The starting design is a nanobody that sits against the helices of a bacterial four helix bundle protein, using all three of its complementarity-determining loops (CDRs).

Target sequence: MKGDDIAERLLDFSARIVKLANALPKSTVGMHVCGQIVRSGTSAGANYEEARGAESKSDFVHKLAISLKELRETRYWLKVISRTELIAPARMRRITQEADELCRIVSKSISTVRQRKPNAEKRR

Starting nanobody: QVQLVESGGGLVQVGGSLRLSCVVSGSVSRLNIMGWYRQAPGKRREMVADIDSYGSPEYAGSVKGRFTISRDNAKKTSYLQMNNVKPEDTGVYYCRLGEFTPYWGQGTQVTVSS

Folding the sequences together gives this model.
């Protein structure tokens, strides 16, 4: 999967997270989860875009690692929403699957870059 | 403002085939999950199939292997190909657009006769 495709997929995921957040109850608990998942769920794509502009292998891996961290946090909040039924679990299935897939994709991207031969790019 | 219009319903013999279409019109900025639900008399509306914006389908167990969902994003249309239909497939079929705040169509009747 190419970087442009991953970036678009993360942007779509961010948009879906915003729509999910708007469907959360306006209770104290719902508003707390809304704030957390919007931050983490939209930050994943933003950090991926920063990584695409990286000027070194070290900077690239660092930005991807931040993106992955945000995706894992988002996945946690999606599970919280499902377990507590803040949104019906049936409605959470596809977005949770996408979070899992994006975690795997970004993790693989990090592994691939770390296996690159040293003289192909400068190390930092 | 967003309208979903189903078509293709009607009478079909047991073991036969039928293709439903759902066209989305109106002010919608982005198509998301598109799906098909059905409701038999006296029963609750149940999911039949849905398909995400990347073309990944999912099916209810009762229709897996017999029904195929697809989409044409350029035409804002989803399709449900119903093959090898059974009497229990009889019901009103509703088109659905959206993941968390969905839009619904008016429904189209499918009747499976022996």
């Amino acid at each position: 999967m190419k970087g442009d495709d991953i970036a678009e997929r993360l942007l779509d995921f961010s948009a879906r997270i915003v729509k999910l957040a708007n469907a959360l109850p306006k209770s104290t608990v719902g508003m707390h989860v809304c704030g957390q998942i919007v931050r983490s769920g939209t930050s994943a794509g933003a950090n991926y875009e920063e990584a695409r502009g990286a000027e070194s292998k070290s900077d690239f891996v660092h930005k991807l690692a931040i993106s992955l961290k945000e995706l894992r946090e988002t996945r946690y909040w999606l599970k919280v929403i499902s377990r507590t039924e803040l949104i019906a679990p049936a409605r959470m299935r596809r977005i949770t699957q996408e979070a899992d897939e994006l975690c795997r994709i970004v993790s693989k991207s990090i592994s691939t870059v770390r296996q690159r031969k040293p003289n192909a790019e400068k190390r930092r | 403002q967003v309208q979903l219009v189903e078509s293709g319903g009607g009478l079909v013999q047991v073991g036969g085939s039928l293709r439903l279409s759902c066209v989305v019109s109106g002010s919608v900025s982005r198509l998301n999950i598109m799906g098909w639900y059905r409701q038999a008399p006296g029963k609750r509306r149940e999911m039949v199939a849905d398909i995400d914006s990347y073309g990944s389908p999912e099916y209810a167990g009762s229709v897996k292997g017999r029904f195929t969902i697809s989409r044409d994003n350029a035409k804002k249309t989803s399709y449900l190909q119903m093959n090898n239909v059974k009497p229990e497939d009889t019901g009103v079929y509703y088109c659905r657009l959206g993941e968390f705040t969905p839009y619904w169509g008016q429904g189209t009747q499918v009747t499976v006769s022996s």

Residues are numbered sequentially along each chain, not by an antibody scheme. All structures and binding outcomes here come from computational prediction rather than measurement.

The target's face is rich in arginine. From the binder's CDR2, D50 forms salt bridges with target R93 and R94, D52 with R94, and E58 with R93. Binder I33 and S56 also touch R94. In CDR3, E99 pairs with target R16, while F100 rests against target K19, L20 and I95 and makes a backbone hydrogen bond to R91. Binder R30, in CDR1, pairs with target D12, and binder Y54 lies against target R9. This design is the first incumbent, the best so far, against which a candidate is judged.

The first candidate carries I33->E, S56->N and E99->L, and its predicted recognition of the target is far poorer than the incumbent's. Binder I33 and S56 previously met target R94, and E99 paired with target R16. The candidate has no reliable placement, so there are no new contacts to read, and no single mutation can be blamed.

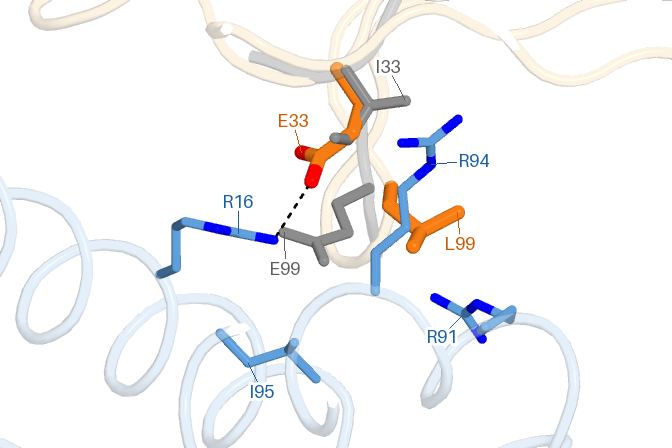
E99->L and I33->E are shown with target R16, R91, R94 and I95, with old side chains gray, new ones orange and target residues blue. Here and below, any dashes link polar atoms that lie close in one sampled model; the description keeps to bonds found in a majority of the models.

In this model, D52->S appears to leave the binder better at binding the target. The CDR2 aspartate formed a salt bridge with target R94, which the serine only grazes. Elsewhere, binder L31 gains packing against target D12, and P102 against target R91. With D50 already pairing with R94, a neighboring carboxylate may cost more in lost water contacts and repulsion than it returns. This candidate becomes the incumbent.

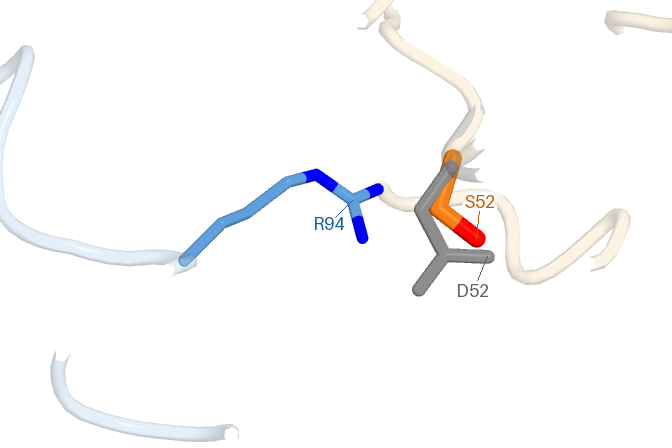
D52->S is shown with target R94.

With E58->N, predicted affinity for the target stays about the same. The glutamate paired with target R93 and lay against R94, whereas the shorter, neutral asparagine just brushes R94. Binder D50 also loses its bridge to R93, which suggests that pairing with this arginine contributes little. The incumbent keeps E58.

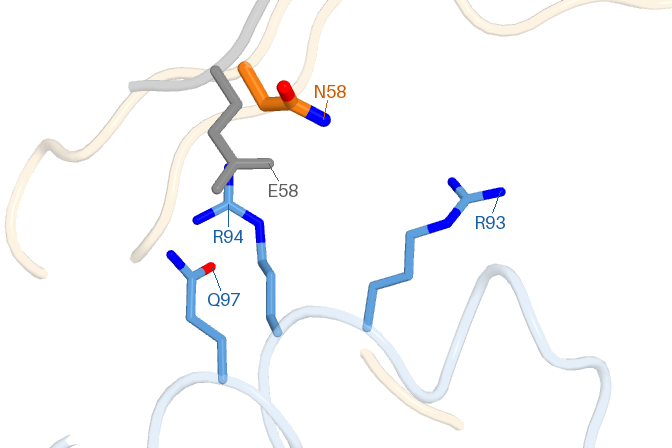
E58->N is shown with target R93, R94 and Q97.

Taken together, S52->D, S53->Y and P102->D give a candidate that is predicted to bind about as tightly as the incumbent. D52 restores the bridge to target R94, position 53 makes no lasting contact either way, and D102 in CDR3 replaces packing on target R91 with a salt bridge. Added charge pairs bring no predicted net gain, though opposing effects could be cancelling. None is kept.

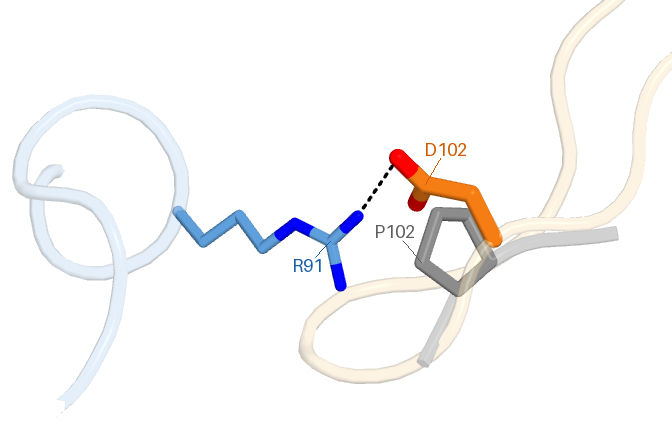
P102->D is shown with target R91.

With P102->E alone installed, the nanobody is expected to prove an equivalent binder. The proline rested against target R91, but the glutamate hardly reaches it despite their opposite charges. The proline's packing therefore seems dispensable, and the incumbent stands.

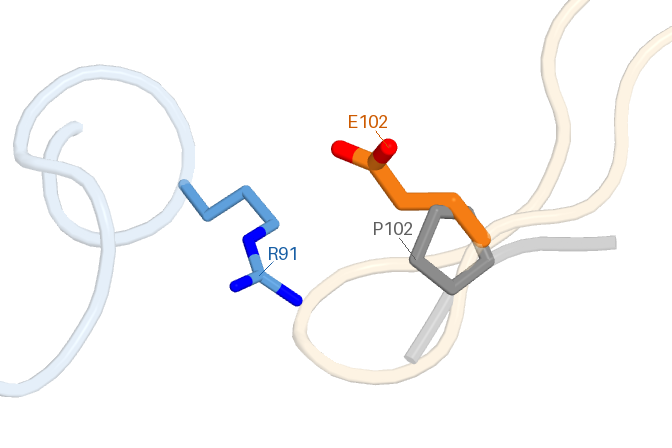
P102->E is shown with target R91.

For T101->S, the computed binding outlook is neutral. Both side chains only skim target A23, so the methyl group removed from this CDR3 position probably had little to do. T101 stays.

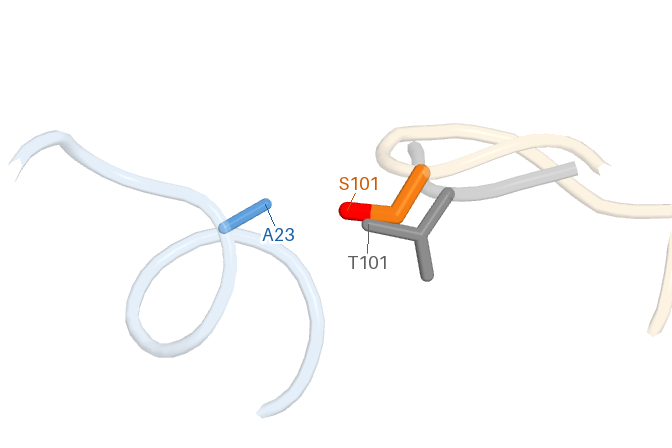
T101->S is shown with target A23.

In the candidate with I51->E, E99->Q and F100->M, predicted recognition is far poorer than in the incumbent. Binder I51 only grazed target R94, but E99 paired with target R16 and hydrogen-bonded to the I95 backbone, and F100 covered target K19, L20 and I95. No dependable pose emerges. Losing both the charge and the ring from CDR3 is a plausible cause, although the new charge at 51 may also disturb the nanobody itself.

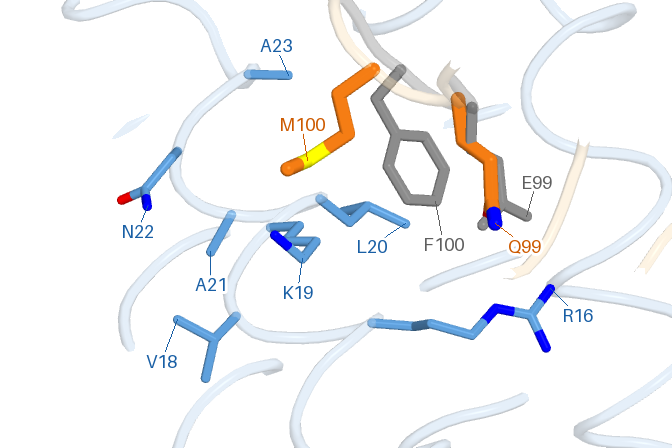
F100->M and E99->Q, laid onto the earlier design's pose, are shown with target R16, K19, L20, A23 and their neighbors.

In this model, Y54->I, F100->I and P102->I appear to leave the binder much worse at binding. I54 lies against target R9 but cannot make the tyrosine's hydrogen bond to target D12. I100 keeps target L20 and the backbone bond to R91 while losing K19 and I95, and I102 touches R91 as the proline did. The smaller side chains at 54 and 100 are the likely culprits, though their shares cannot be separated.

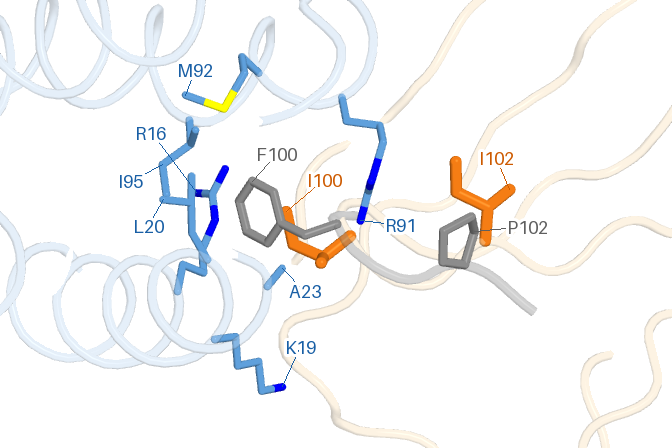
F100->I and P102->I are shown with target K19, L20, R91, I95 and nearby residues.

With S52->L, affinity is expected to be about unchanged. Leucine lies against target R94, which serine scarcely touched. Binder S56 gains a hydrogen bond and E58 a salt bridge to that arginine, but Y54 loses its bond to target D12. The gains and the loss may balance, and position 52 seems to have room for a larger neutral residue. The incumbent keeps S52.

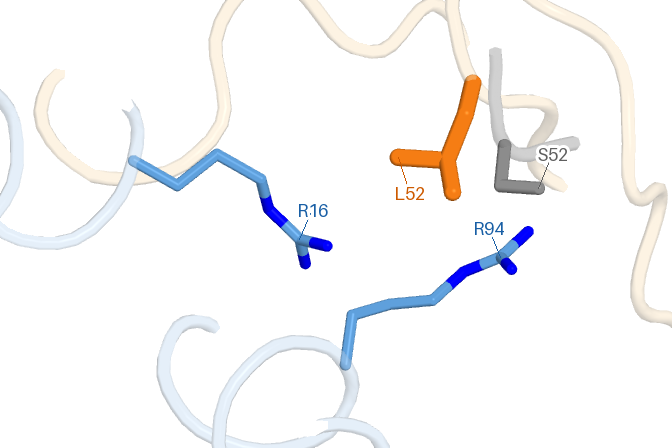
S52->L is shown with target R16 and R94.

The candidate combining I51->D, E99->D and F100->V is predicted to bind less tightly than the incumbent. Position 51 still only brushes target R94. D99 preserves the links to target R16 and the I95 backbone and also touches R94, while V100 contacts target L20 and I87 but gives up K19 and I95. Binder L31, S56 and P102 lose contacts as I33 and Y54 gain them. Retaining an acid at 99 may limit the damage, with valine perhaps too small to replace the ring.

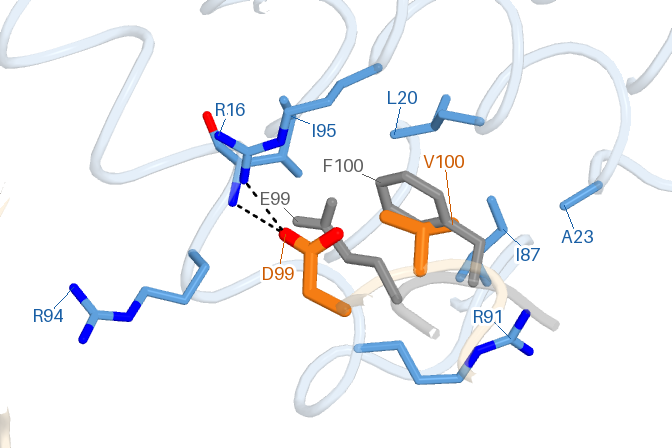
F100->V and E99->D are shown with target R16, L20, I87, R94, I95 and nearby residues.

With E99->Y installed, the nanobody is predicted to be a far inferior binder. The glutamate engaged target R16 and the I95 backbone, and with tyrosine there is no trustworthy pose. This mutation isolates position 99. Leucine, glutamine and tyrosine all accompany loss of the pose while aspartate does not, which suggests that the negative charge is what matters.

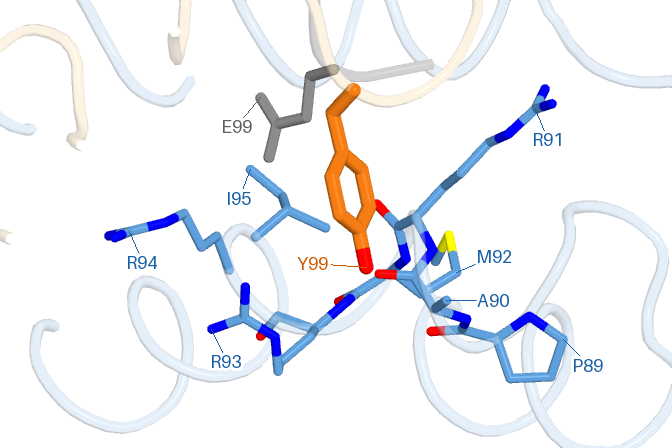
E99->Y, laid onto the earlier design's pose, is shown with target P89 through I95.

For L31->Q, S53->Y and P102->E together, the computed binding outlook is positive. In CDR1, Q31 gives up the leucine's packing on target D12 and just grazes K19. Neither Y53 nor E102 holds a lasting target contact. New packing appears elsewhere, with binder R30 on target D12, Y54 on R9 and F100 on R91, so the benefit may be indirect. P102->E was neutral alone, but neither of the other mutations is isolated, so credit belongs to the set. All three join S52 in the new incumbent.

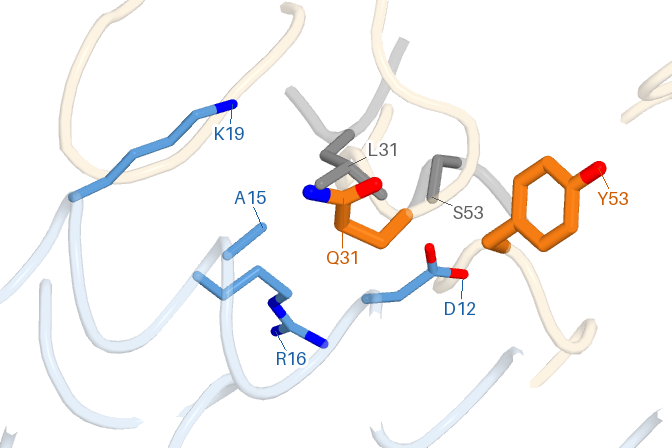
L31->Q and S53->Y are shown with target D12, A15, R16 and K19.

In the D50->E candidate, predicted recognition is poorer than in the incumbent. The aspartate bridged target R93 and R94 and made a backbone hydrogen bond to R94, while the glutamate only skims R91 and R94. Binder R30 loses its bridge to target E8 and its packing on D12, and binder R96 comes close to the like-charged target R91. The charge at 50 is unchanged, so the extra methylene presumably spoils the fit. D50 stays.

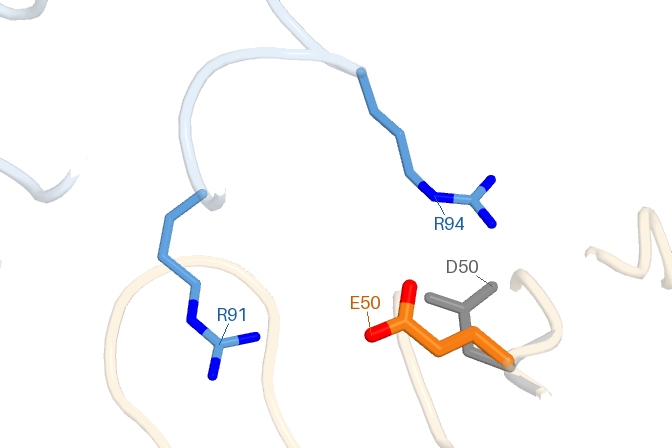
D50->E is shown with target R91 and R94, with the old binder laid onto the new pose.

In this model, N32->D appears to leave the binder worse at binding. The CDR1 asparagine had no lasting target contact, and the aspartate barely reaches target K19. Binder F100 loses its packing on target R91, while E99 regains a hydrogen bond to the I95 backbone. These small changes do not clearly explain the decline, and N32 is retained.

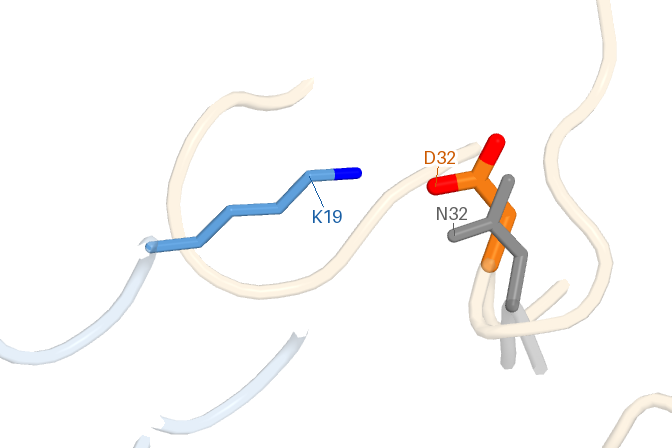
N32->D is shown with target K19.

With I51->P, S52->F and S56->R, predicted affinity falls sharply. F52 lies against target R94, but P51 and R56 make no lasting contact, and the backbone bond from 56 to R94 is gone. The whole nanobody shifts, and binder R30 loses target E8 and D12. Proline may distort CDR2, and arginine may be repelled by this positive surface, but neither effect is isolated.

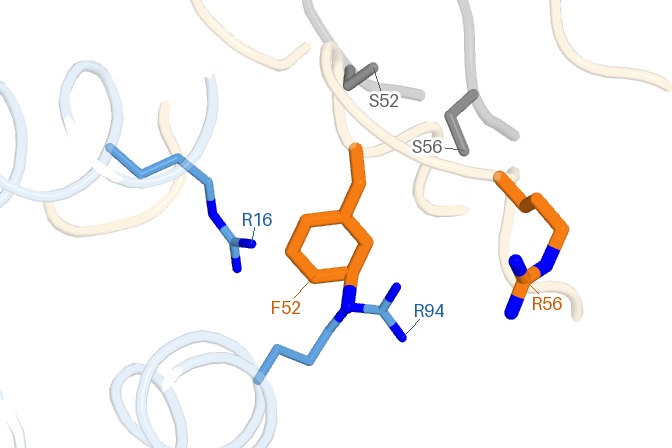
S52->F and S56->R are shown with target R16 and R94, with the old binder laid onto the new pose.

Taken together, I33->F, D50->P and S52->D are expected to make binding far weaker than the incumbent's. F33 keeps contact with target R94 and adds R16, but P50 loses the aspartate's salt bridges and backbone bond, and D52 holds no contact. Binder E58 gains a bridge to R94, evidently without rescuing the candidate. Losing D50 is a plausible cause, in keeping with D50->E, although the other mutations may contribute.

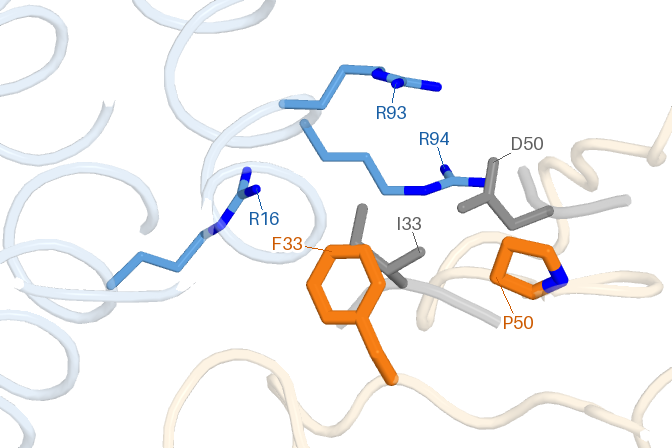
I33->F and D50->P are shown with target R16, R93 and R94.

With Y54->N installed, the nanobody is expected to be an inferior binder. The tyrosine lay against target R9 and hydrogen-bonded to D12, and the asparagine does neither. Binder R30, E58 and F100 each lose a contact too. Polarity alone seems insufficient here, since tyrosine supplies both a flat ring and a hydroxyl with a long reach. Y54 stays.

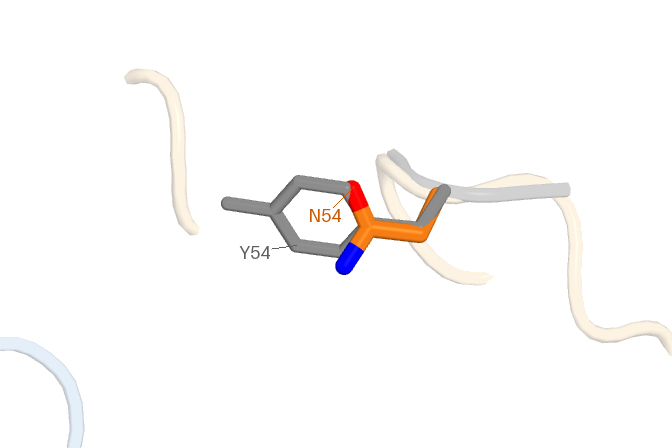
Y54->N is shown with the old binder laid onto the new pose, with no target residue close enough to be drawn.

The best design overall carries L31->Q, D52->S, S53->Y and P102->E. It is predicted to bind better than the starting nanobody, with moderate confidence in the modelled interface.

Final sequence: QVQLVESGGGLVQVGGSLRLSCVVSGSVSRQNIMGWYRQAPGKRREMVADISYYGSPEYAGSVKGRFTISRDNAKKTSYLQMNNVKPEDTGVYYCRLGEFTEYWGQGTQVTVSS

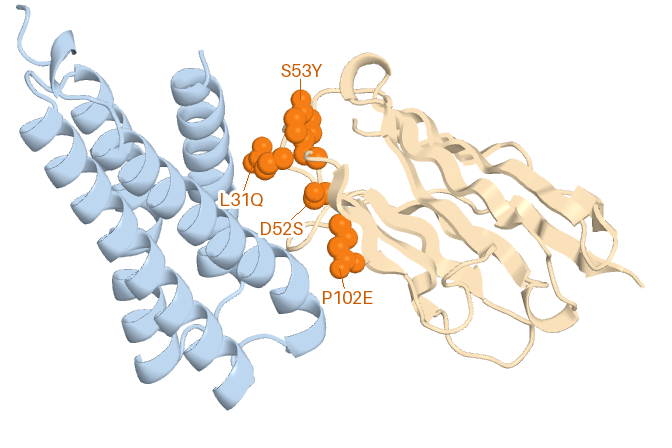
The final complex is shown with the target pale blue, the binder pale orange and the side chains that differ from the start as orange spheres.

Against this target, the predictions favor a few well-placed acids alongside aromatic packing. Binder position 99 needs a negative charge facing target R16, and position 50 prefers aspartate specifically, beside target R94. Tyrosine suits position 54, spanning target R9 and D12. Phenylalanine appears best at 100, against target K19, L20, R91 and I95, although it was only ever replaced in combination. Binder R30 pairing with target E8 and D12, and I33 and S56 meeting R94, complete the interface, but their individual worth is untested.

Position 52 does best with a neutral residue such as serine or leucine, and positions 58, 101 and 102 tolerate the changes tried. The predictions argue against removing the charge at 99, lengthening the acid at 50 or shrinking the aromatics, and, less firmly, against prolines at 50 and 51. They also discourage adding acids merely because the target's face is positive: a modelled salt bridge does not by itself make a better binder.